Mutating a nanobody against glycine cleavage system H protein

The target is the glycine cleavage system H protein from Paenibacillus: MDIPQELLYTPNHEWVRVDGSRATIGLTDYAQMEIGMIVFAELPEEGEELQAGDFLGIMESVTAETDVFMPLSGTIVSTNRELVKNSHYINRFPYGSGWLIQIEMNKPEELEALWSAEKYAEVFEERL

The starting nanobody, numbered sequentially rather than by an antibody scheme, is: EVQLVESGGGLVQPGGSLTLSCAASGFTFSDAVTAWYRQAPGKKRELVAGVSPSGKIRYMDSVKGRFTISRDNAKNSVYLQMNSLRAEDTAVYYCAAIFILRPYGTYWGQGTLVTVSS

Co-folded model of the target and the binder:
């Protein structure tokens, strides 16, 4: 299970990459394994203002729909348009080409509630 | 402690209606997504309807126009009005509180069975 050390994480299996006042958000390797092959991703429109906990989008697999929630409050700056035809990038490249959205953070203090890679791994990865 | 108690399930004919209730305690609605999930035999638990901390509402496609989620802050309760019920709506329905920030996690009620007999 790949858990990049430079990212922040949520208990709902989202990762967050911070770059100044902006954050890029995607699903972890754990999440894509649990969801399975993603055949469709519904994502918000650029310019939408969303708060932490608001519905971010829907990941549709062969067997089910999985809702994804905003880990942080922000305005959508960019949505990964490659996922329209290449939703499997979420499975193959969860930390790269499989990113979901980029936001301008409205409440950067919310970052304090997110987990380090070590904490995320401690909760969800078995260790001997 | 976060607690969620569902009620209102039962047997109903296709085309009928039911109202599910969820009495919530131990948290403020502004701190969590409050949602109804359901699970049919052999299937994964799926979101039916939810209300975000900011009050935004989400329905799964198959229930749009038939189901309505609402909250009553005075009673600290969440409701699911289910109309035009179909056999495929048969499932155990769970009330859930999903915490994105602090405290983390999802809290579940014990579930209430809805059976739509054809």

All structures and changes in binding described here are computed predictions, not laboratory measurements.

Design 1 makes S52T+Y104R in the nanobody, adding a methyl group in CDR2 and trading an aromatic ring for a positive charge in CDR3. The starting nanobody has no reliable placement on the target, so neither original residue has contacts that can be trusted. Predicted affinity decreases. The mutant's placement is also uncertain, and the starting sequence remains the working design, on which the next mutations are made.

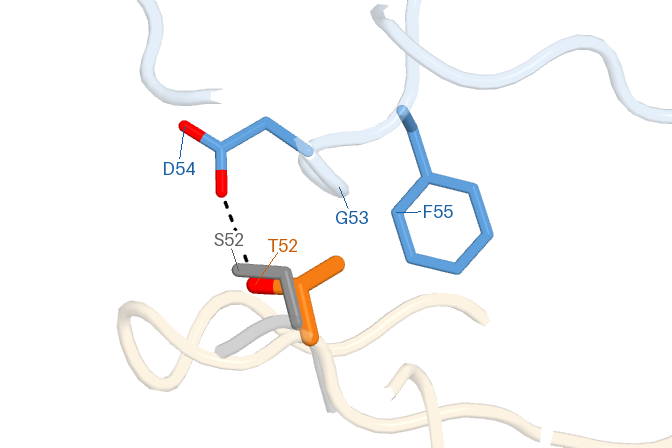
S52T is shown near target G53, D54 and F55, with the old side chain in gray, the new one in orange and the target's residues in blue. Dashes in these pictures mark polar contacts in a single prediction; the text goes by what most predictions agree on, which may be fewer bonds.

Design 2, P53I+R58V, replaces a rigid proline and a charged arginine in CDR2, neither with known partners, by branched hydrophobic residues. Predicted affinity falls. No dependable binding mode emerges to explain why, and both mutations are dropped.

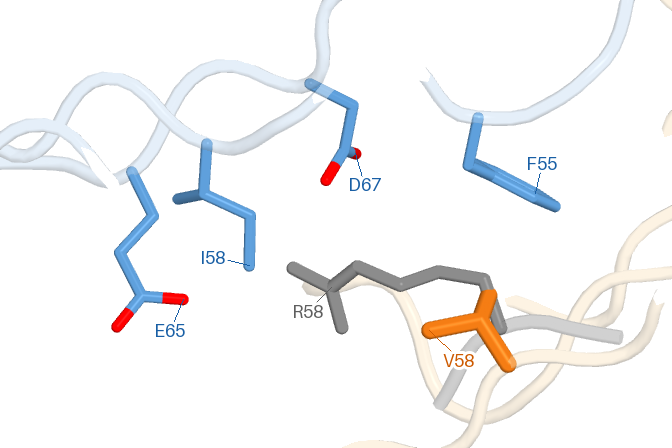
R58V is shown with target F55, I58, E65 and D67.

Design 3 changes the small CDR2 serine alone, making it long and positively charged with S52K. The result is a decrease in predicted affinity. The complex is too uncertain for the lysine to be assigned a partner.

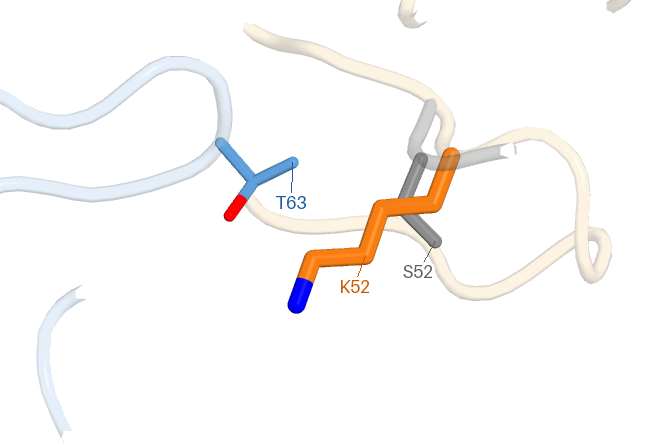
S52K appears near target T63, with the old binder laid onto the new pose.

Design 4 is L101H, which swaps a CDR3 leucine of unknown contacts for a polar ring able to form hydrogen bonds. Predicted affinity falls below that of the working design. The nanobody still has no settled position, and the leucine stays.

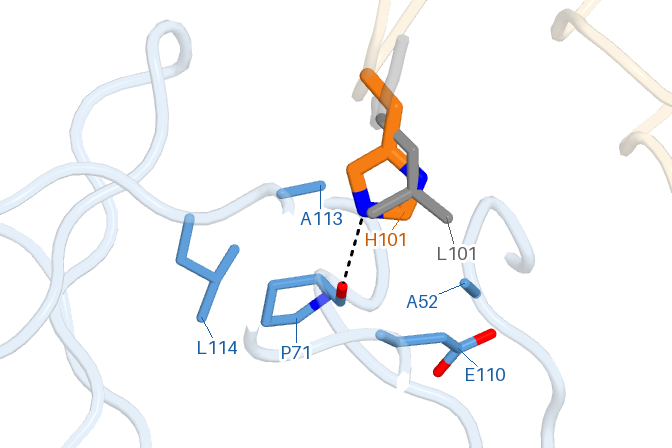
L101H is shown among target A52, P71, E110, A113 and L114.

Design 5, P53Y+Y104R, adds an aromatic ring to CDR2 and replaces one in CDR3 with arginine, again at positions without established partners. The pair decreases predicted affinity. Both designs containing Y104R have now lost ground, but each carries a second mutation, so the arginine cannot be singled out.

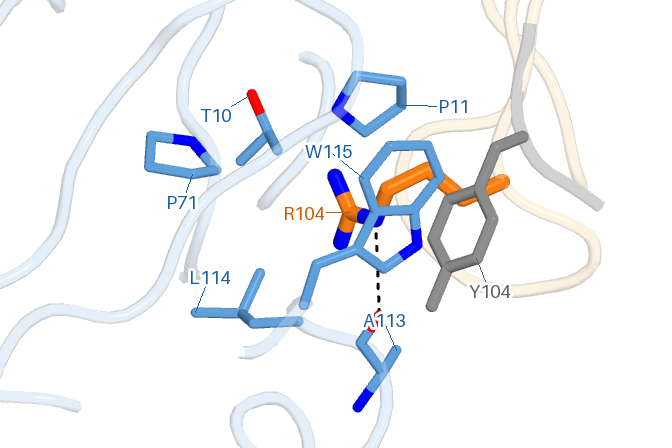
Y104R is shown with target residues including T10, P11, L114 and W115.

In design 6, S54Y+I100L enlarges a CDR2 serine to tyrosine and moves the branch point of a hydrophobic CDR3 side chain. What the original residues touch is unresolved. Predicted affinity falls, and there are no trustworthy contacts from which to draw a reason.

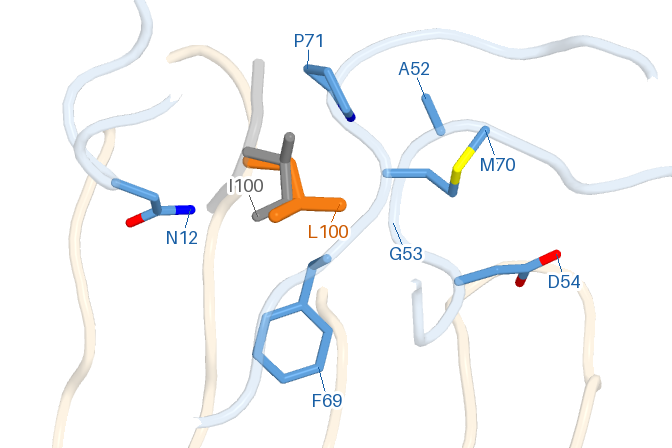
I100L is shown with target residues including N12, G53, F69 and P71.

Design 7 puts a positive charge in place of the same CDR2 serine with S54K. Here predicted affinity decreases. The lysine is the only change, but without a credible complex the cause of its cost is unknown.

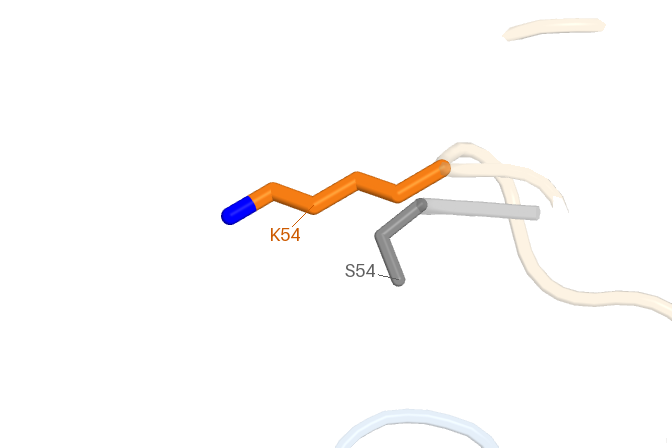
S54K is shown with the old binder laid onto the new pose and no target residue close enough to draw.

Design 8, S52I+I98N, makes a polar CDR2 position hydrophobic and a hydrophobic CDR3 position polar. Neither has defined contacts beforehand. A fall in predicted affinity follows, with the placement still in doubt, and the starting sequence is retained.

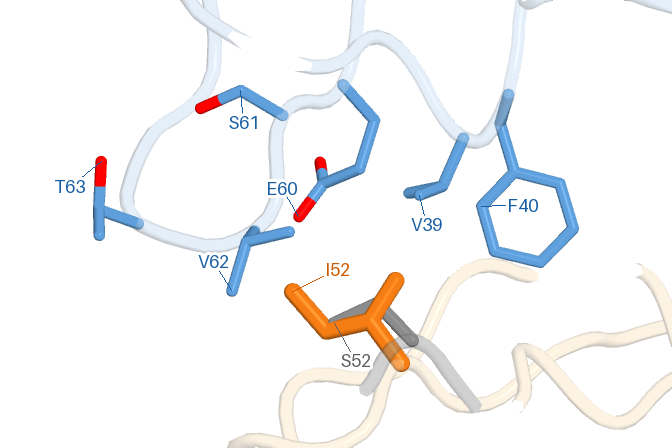
S52I appears near target V39, F40 and E60 to T63, with the old binder laid onto the new pose.

Design 9 makes two CDR3 mutations, L101H+G105P, replacing a leucine and a flexible glycine that have no assignable contacts. Predicted affinity rises sharply, and the nanobody now takes a well-defined position on the target. Its H101 forms a hydrogen bond to the backbone of target P71 and rests against target E110 and A113, while P105 makes no consistent contact in this model.

L101H alone was unfavorable in design 4, so adding G105P makes the difference. Proline restricts a backbone that glycine leaves free, and it may hold CDR3 in a shape that lets the histidine reach its partners. G105P is not tested alone, however, so whether it needs the histidine is unknown. The double mutant becomes the working design.

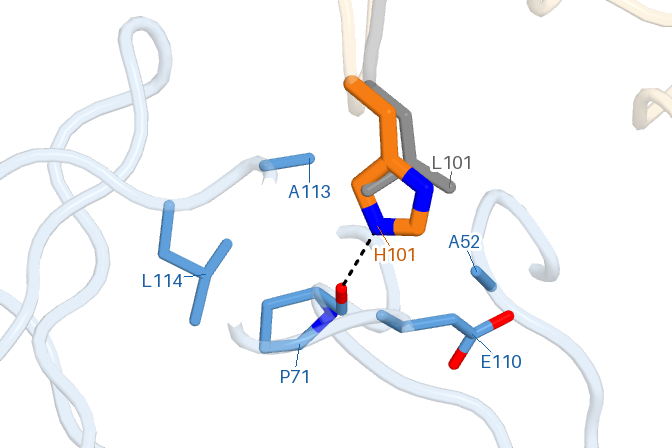
L101H is shown beside target P71, E110 and A113, along with A52 and L114.

Design 10 applies P53N to a CDR2 proline that lies against the target's G53. Predicted affinity falls steeply, and the defined binding mode is lost. A target glycine leaves its backbone exposed, which suits close packing by a compact ring. Asparagine probably fits that surface less well and also loosens the loop. The proline is kept.

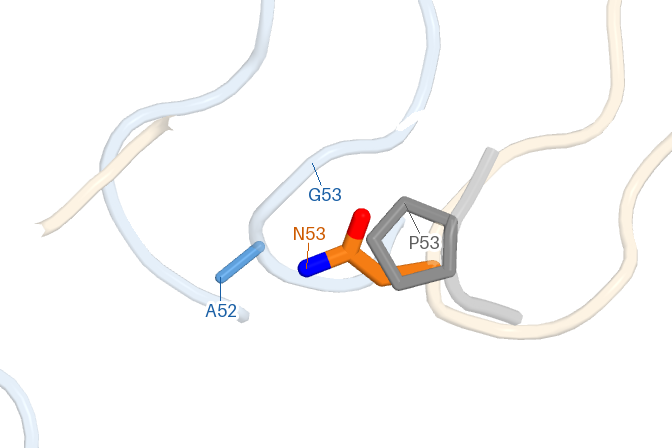
P53N is shown next to target A52 and G53.

Design 11, R102G, removes a long CDR3 side chain that only grazes target P11. Predicted affinity increases. The glycine itself just brushes target P11 and W115, but contacts shift elsewhere. Nanobody I98 and I100 now pack against target N12, the backbone of nanobody F99 gives up its hydrogen bond to that residue, and framework K44 meets target T63. A plausible reading is that removing a bulky, little-used side chain lets CDR3 settle more snugly. R102G joins the working design.

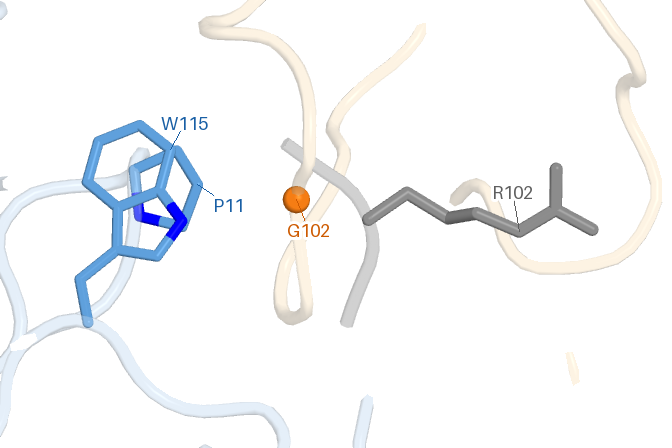
R102G is shown with target P11 and W115.

Design 12 is S52T+G102E. Nanobody S52 forms a hydrogen bond to target D54, and G102 sits at the edge of contact with target P11 and W115. There is a large decrease in predicted affinity, and the nanobody can no longer be placed reliably. Threonine keeps the hydroxyl, but its methyl group may crowd the site, while glutamate brings bulk and negative charge toward an acidic target. Either could be responsible, and neither is kept.

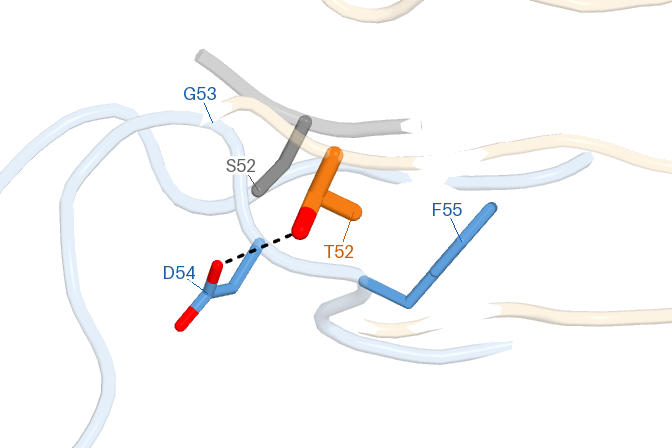
S52T is shown beside target G53, D54 and F55.

Design 13, F29V, shrinks a CDR1 phenylalanine that has no persistent contact with the target. Predicted affinity rises. The valine has no such contact either, so the contacts do not explain the gain, though an indirect effect on loop shape is possible. F29V is carried forward alongside L101H, R102G and G105P.

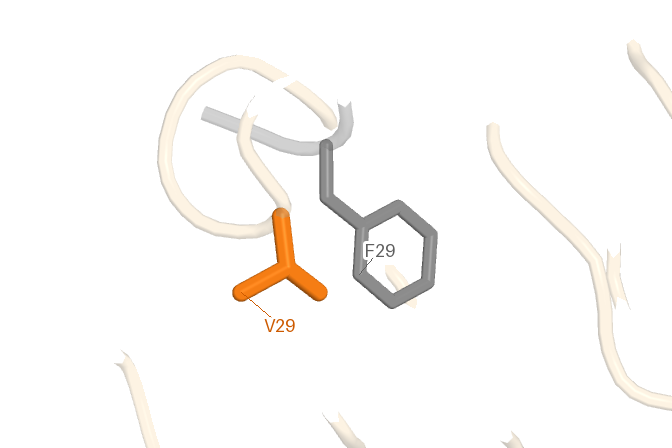
F29V is shown with no target residue near enough to draw.

Design 14 makes S54N+G102K. The nanobody's S54 lies against target Q51 and forms a hydrogen bond to the target's D54, while G102 lightly touches target P11 and W115. Predicted affinity falls a long way. The asparagine still meets Q51 but bonds to the backbone of target A52 instead, and the lysine only skims P11.

Elsewhere, nanobody I98 and I100 leave target N12, and P105 loses a contact it has by now made with target F124. The F99 backbone bond to N12 returns, and nanobody V33 gains a contact with target F55. The changes around N12 reverse those seen with R102G, which suggests that a long side chain at 102 unseats CDR3, although S54N may share the blame. The working design is unchanged.

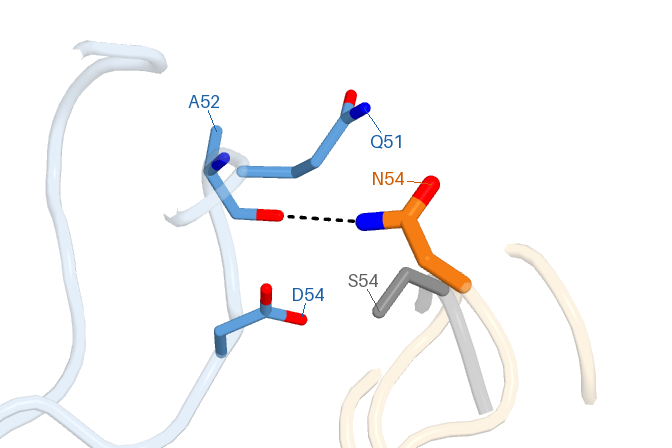
S54N is shown with target Q51, A52 and D54.

Design 15, I100F+Y104Q, alters two CDR3 residues. I100 nestles among target N12, G53, F69 and P71, whereas Y104 has only glancing contact with target P11 and W115. Predicted affinity decreases greatly. The phenylalanine retains G53 and F69 but loses N12 and P71, and the glutamine stays as peripheral as the tyrosine was. Once more nanobody I98 parts from target N12 and P105 from target F124, while the F99 backbone bond reappears. The ring may be too large for the isoleucine's site, but this pair cannot separate that from the loss of the tyrosine. Both mutations are discarded.

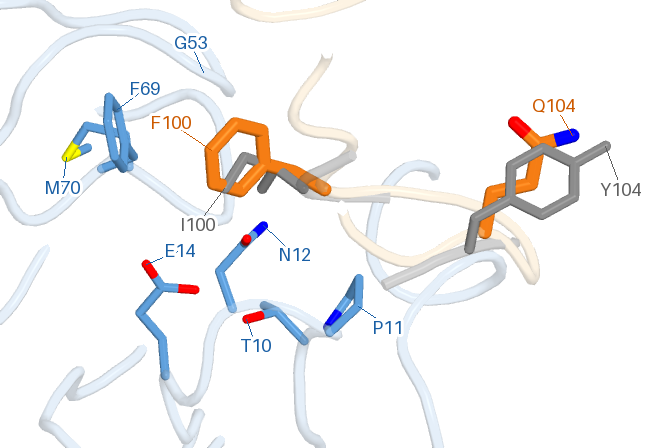
I100F+Y104Q is shown with target residues including P11, N12, G53 and F69.

Design 16 makes S54H+R58K in CDR2. S54 contacts target Q51 and bonds to target D54, and R58 lies along target F55 and I58 while forming a salt bridge with target D67. Predicted affinity is essentially unchanged. The histidine keeps Q51 without the hydrogen bond, the lysine keeps only F55, and nanobody I100 slips off target G53. In exchange, framework Y37 packs against and hydrogen bonds to target D67, and framework K44 forms a salt bridge with target E60. These gains may offset the losses, so neither original polar bond appears indispensable. With no net benefit, the working design stays as it is.

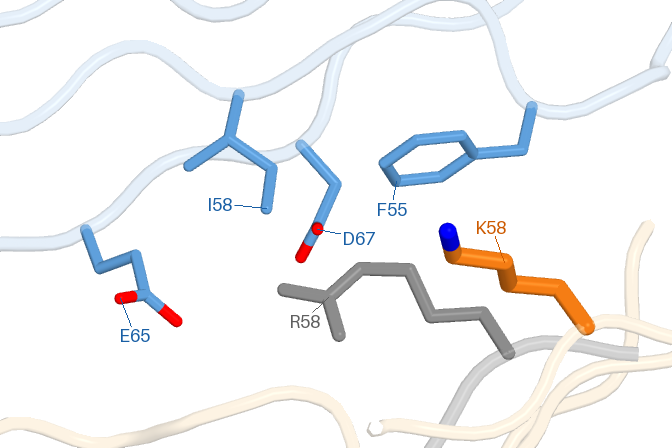
R58K is shown with target F55, I58, E65 and D67.

Design 17, K56V+R58Y, replaces two positive CDR2 residues. K56 forms a salt bridge with target D54, and R58 forms one with target D67 as it packs against F55 and I58. Predicted affinity falls heavily. The valine hardly reaches D54, and the tyrosine touches only F55. Nanobody S52, P53 and S54 also lose their packing against target D54, G53 and Q51, respectively.

Framework Y37 again bonds to target D67, and K44 engages target E60 and the backbone of S61, but this time such gains are not enough. Design 16 kept both positive charges and held its ground, so CDR2 probably relies on them to stay against this acidic patch. The share of each mutation is unknown, and both are dropped.

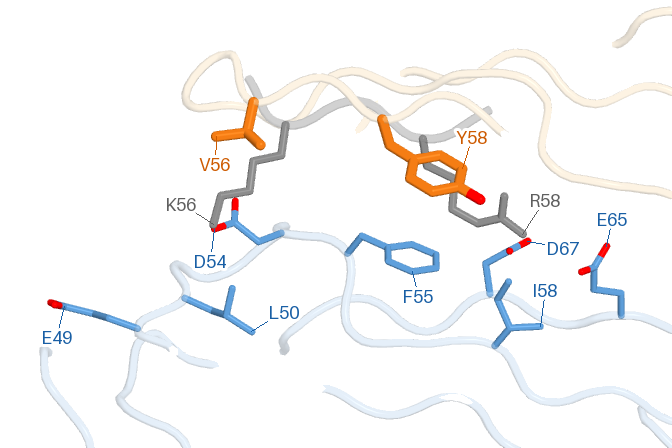
K56V+R58Y is shown with target residues including D54, F55, I58 and D67.

Design 18 makes I100F alone, replacing the isoleucine that contacts target N12, G53, F69 and P71. The decrease in predicted affinity is large. Of those partners the phenylalanine keeps only G53. Nanobody I98 loses target N12, and H101 loses both its bond to target P71 and its packing against E110. Nanobody K56 picks up target L50 and the backbone of E49, and the F99 bond to N12 returns, without making up the loss. I100F is therefore damaging without Y104Q, most likely because the broad ring does not fit and displaces its CDR3 neighbors.

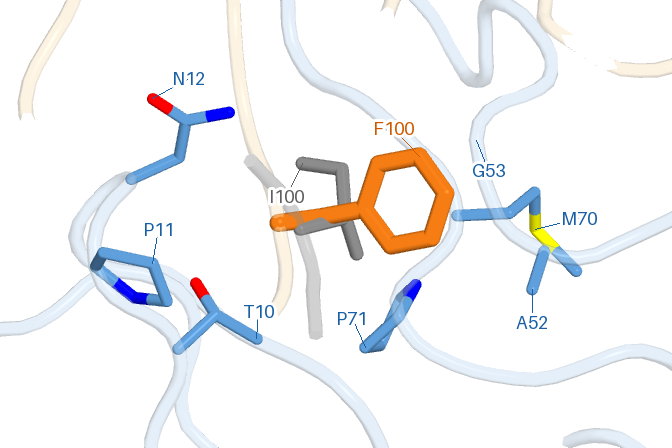
I100F is shown with target residues including N12, G53, M70 and P71.

The best design overall is design 13, F29V+L101H+R102G+G105P, with a confidently modelled interface and a predicted affinity far above the start: EVQLVESGGGLVQPGGSLTLSCAASGFTVSDAVTAWYRQAPGKKRELVAGVSPSGKIRYMDSVKGRFTISRDNAKNSVYLQMNSLRAEDTAVYYCAAIFIHGPYPTYWGQGTLVTVSS

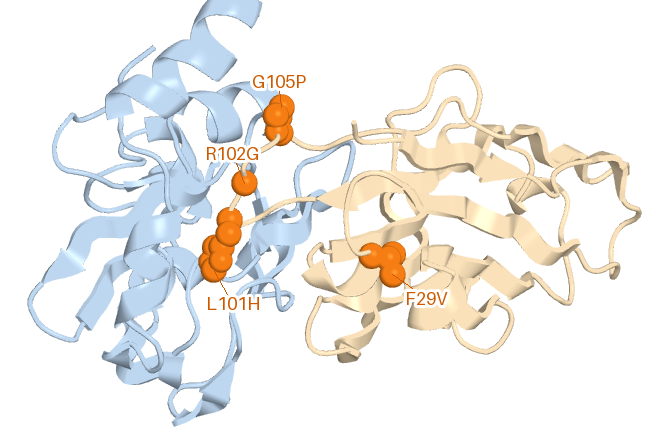
The whole final complex is shown with the target in pale blue, the nanobody in pale orange and the side chains that differ from the start as orange spheres.

The predictions favor a binder that holds this target mainly through CDR3 and CDR2. In CDR3, they favor branched aliphatic side chains at 98 and 100 against target N12 and F69, with isoleucine clearly preferred to phenylalanine at 100. Histidine at 101 reaches the backbone of target P71, but appears in an improved design only alongside proline at 105, which lies against target F124 in the final model. Glycine fares best among the residues tried at 102. Outside these loops, nanobody V33 packs against target G53 and F69, K44 meets target T63 and A64, and valine is preferred to phenylalanine at 29 for reasons the contacts do not reveal.

In CDR2, the predictions favor a small hydrogen-bonding serine at 52 facing target D54, proline at 53 against target G53, and positive side chains at 56 and 58 near target D54 and D67. Serine at 54 also bonds to D54, though histidine there is tolerated together with lysine at 58. The changes to avoid are an aromatic ring at 100, loss of the proline at 53, removal of both positive charges and, probably, a long side chain at 102. A new hydrogen bond is not by itself a sign of progress: the one from nanobody F99 to target N12 repeatedly returns as nearby packing is lost and predicted affinity falls.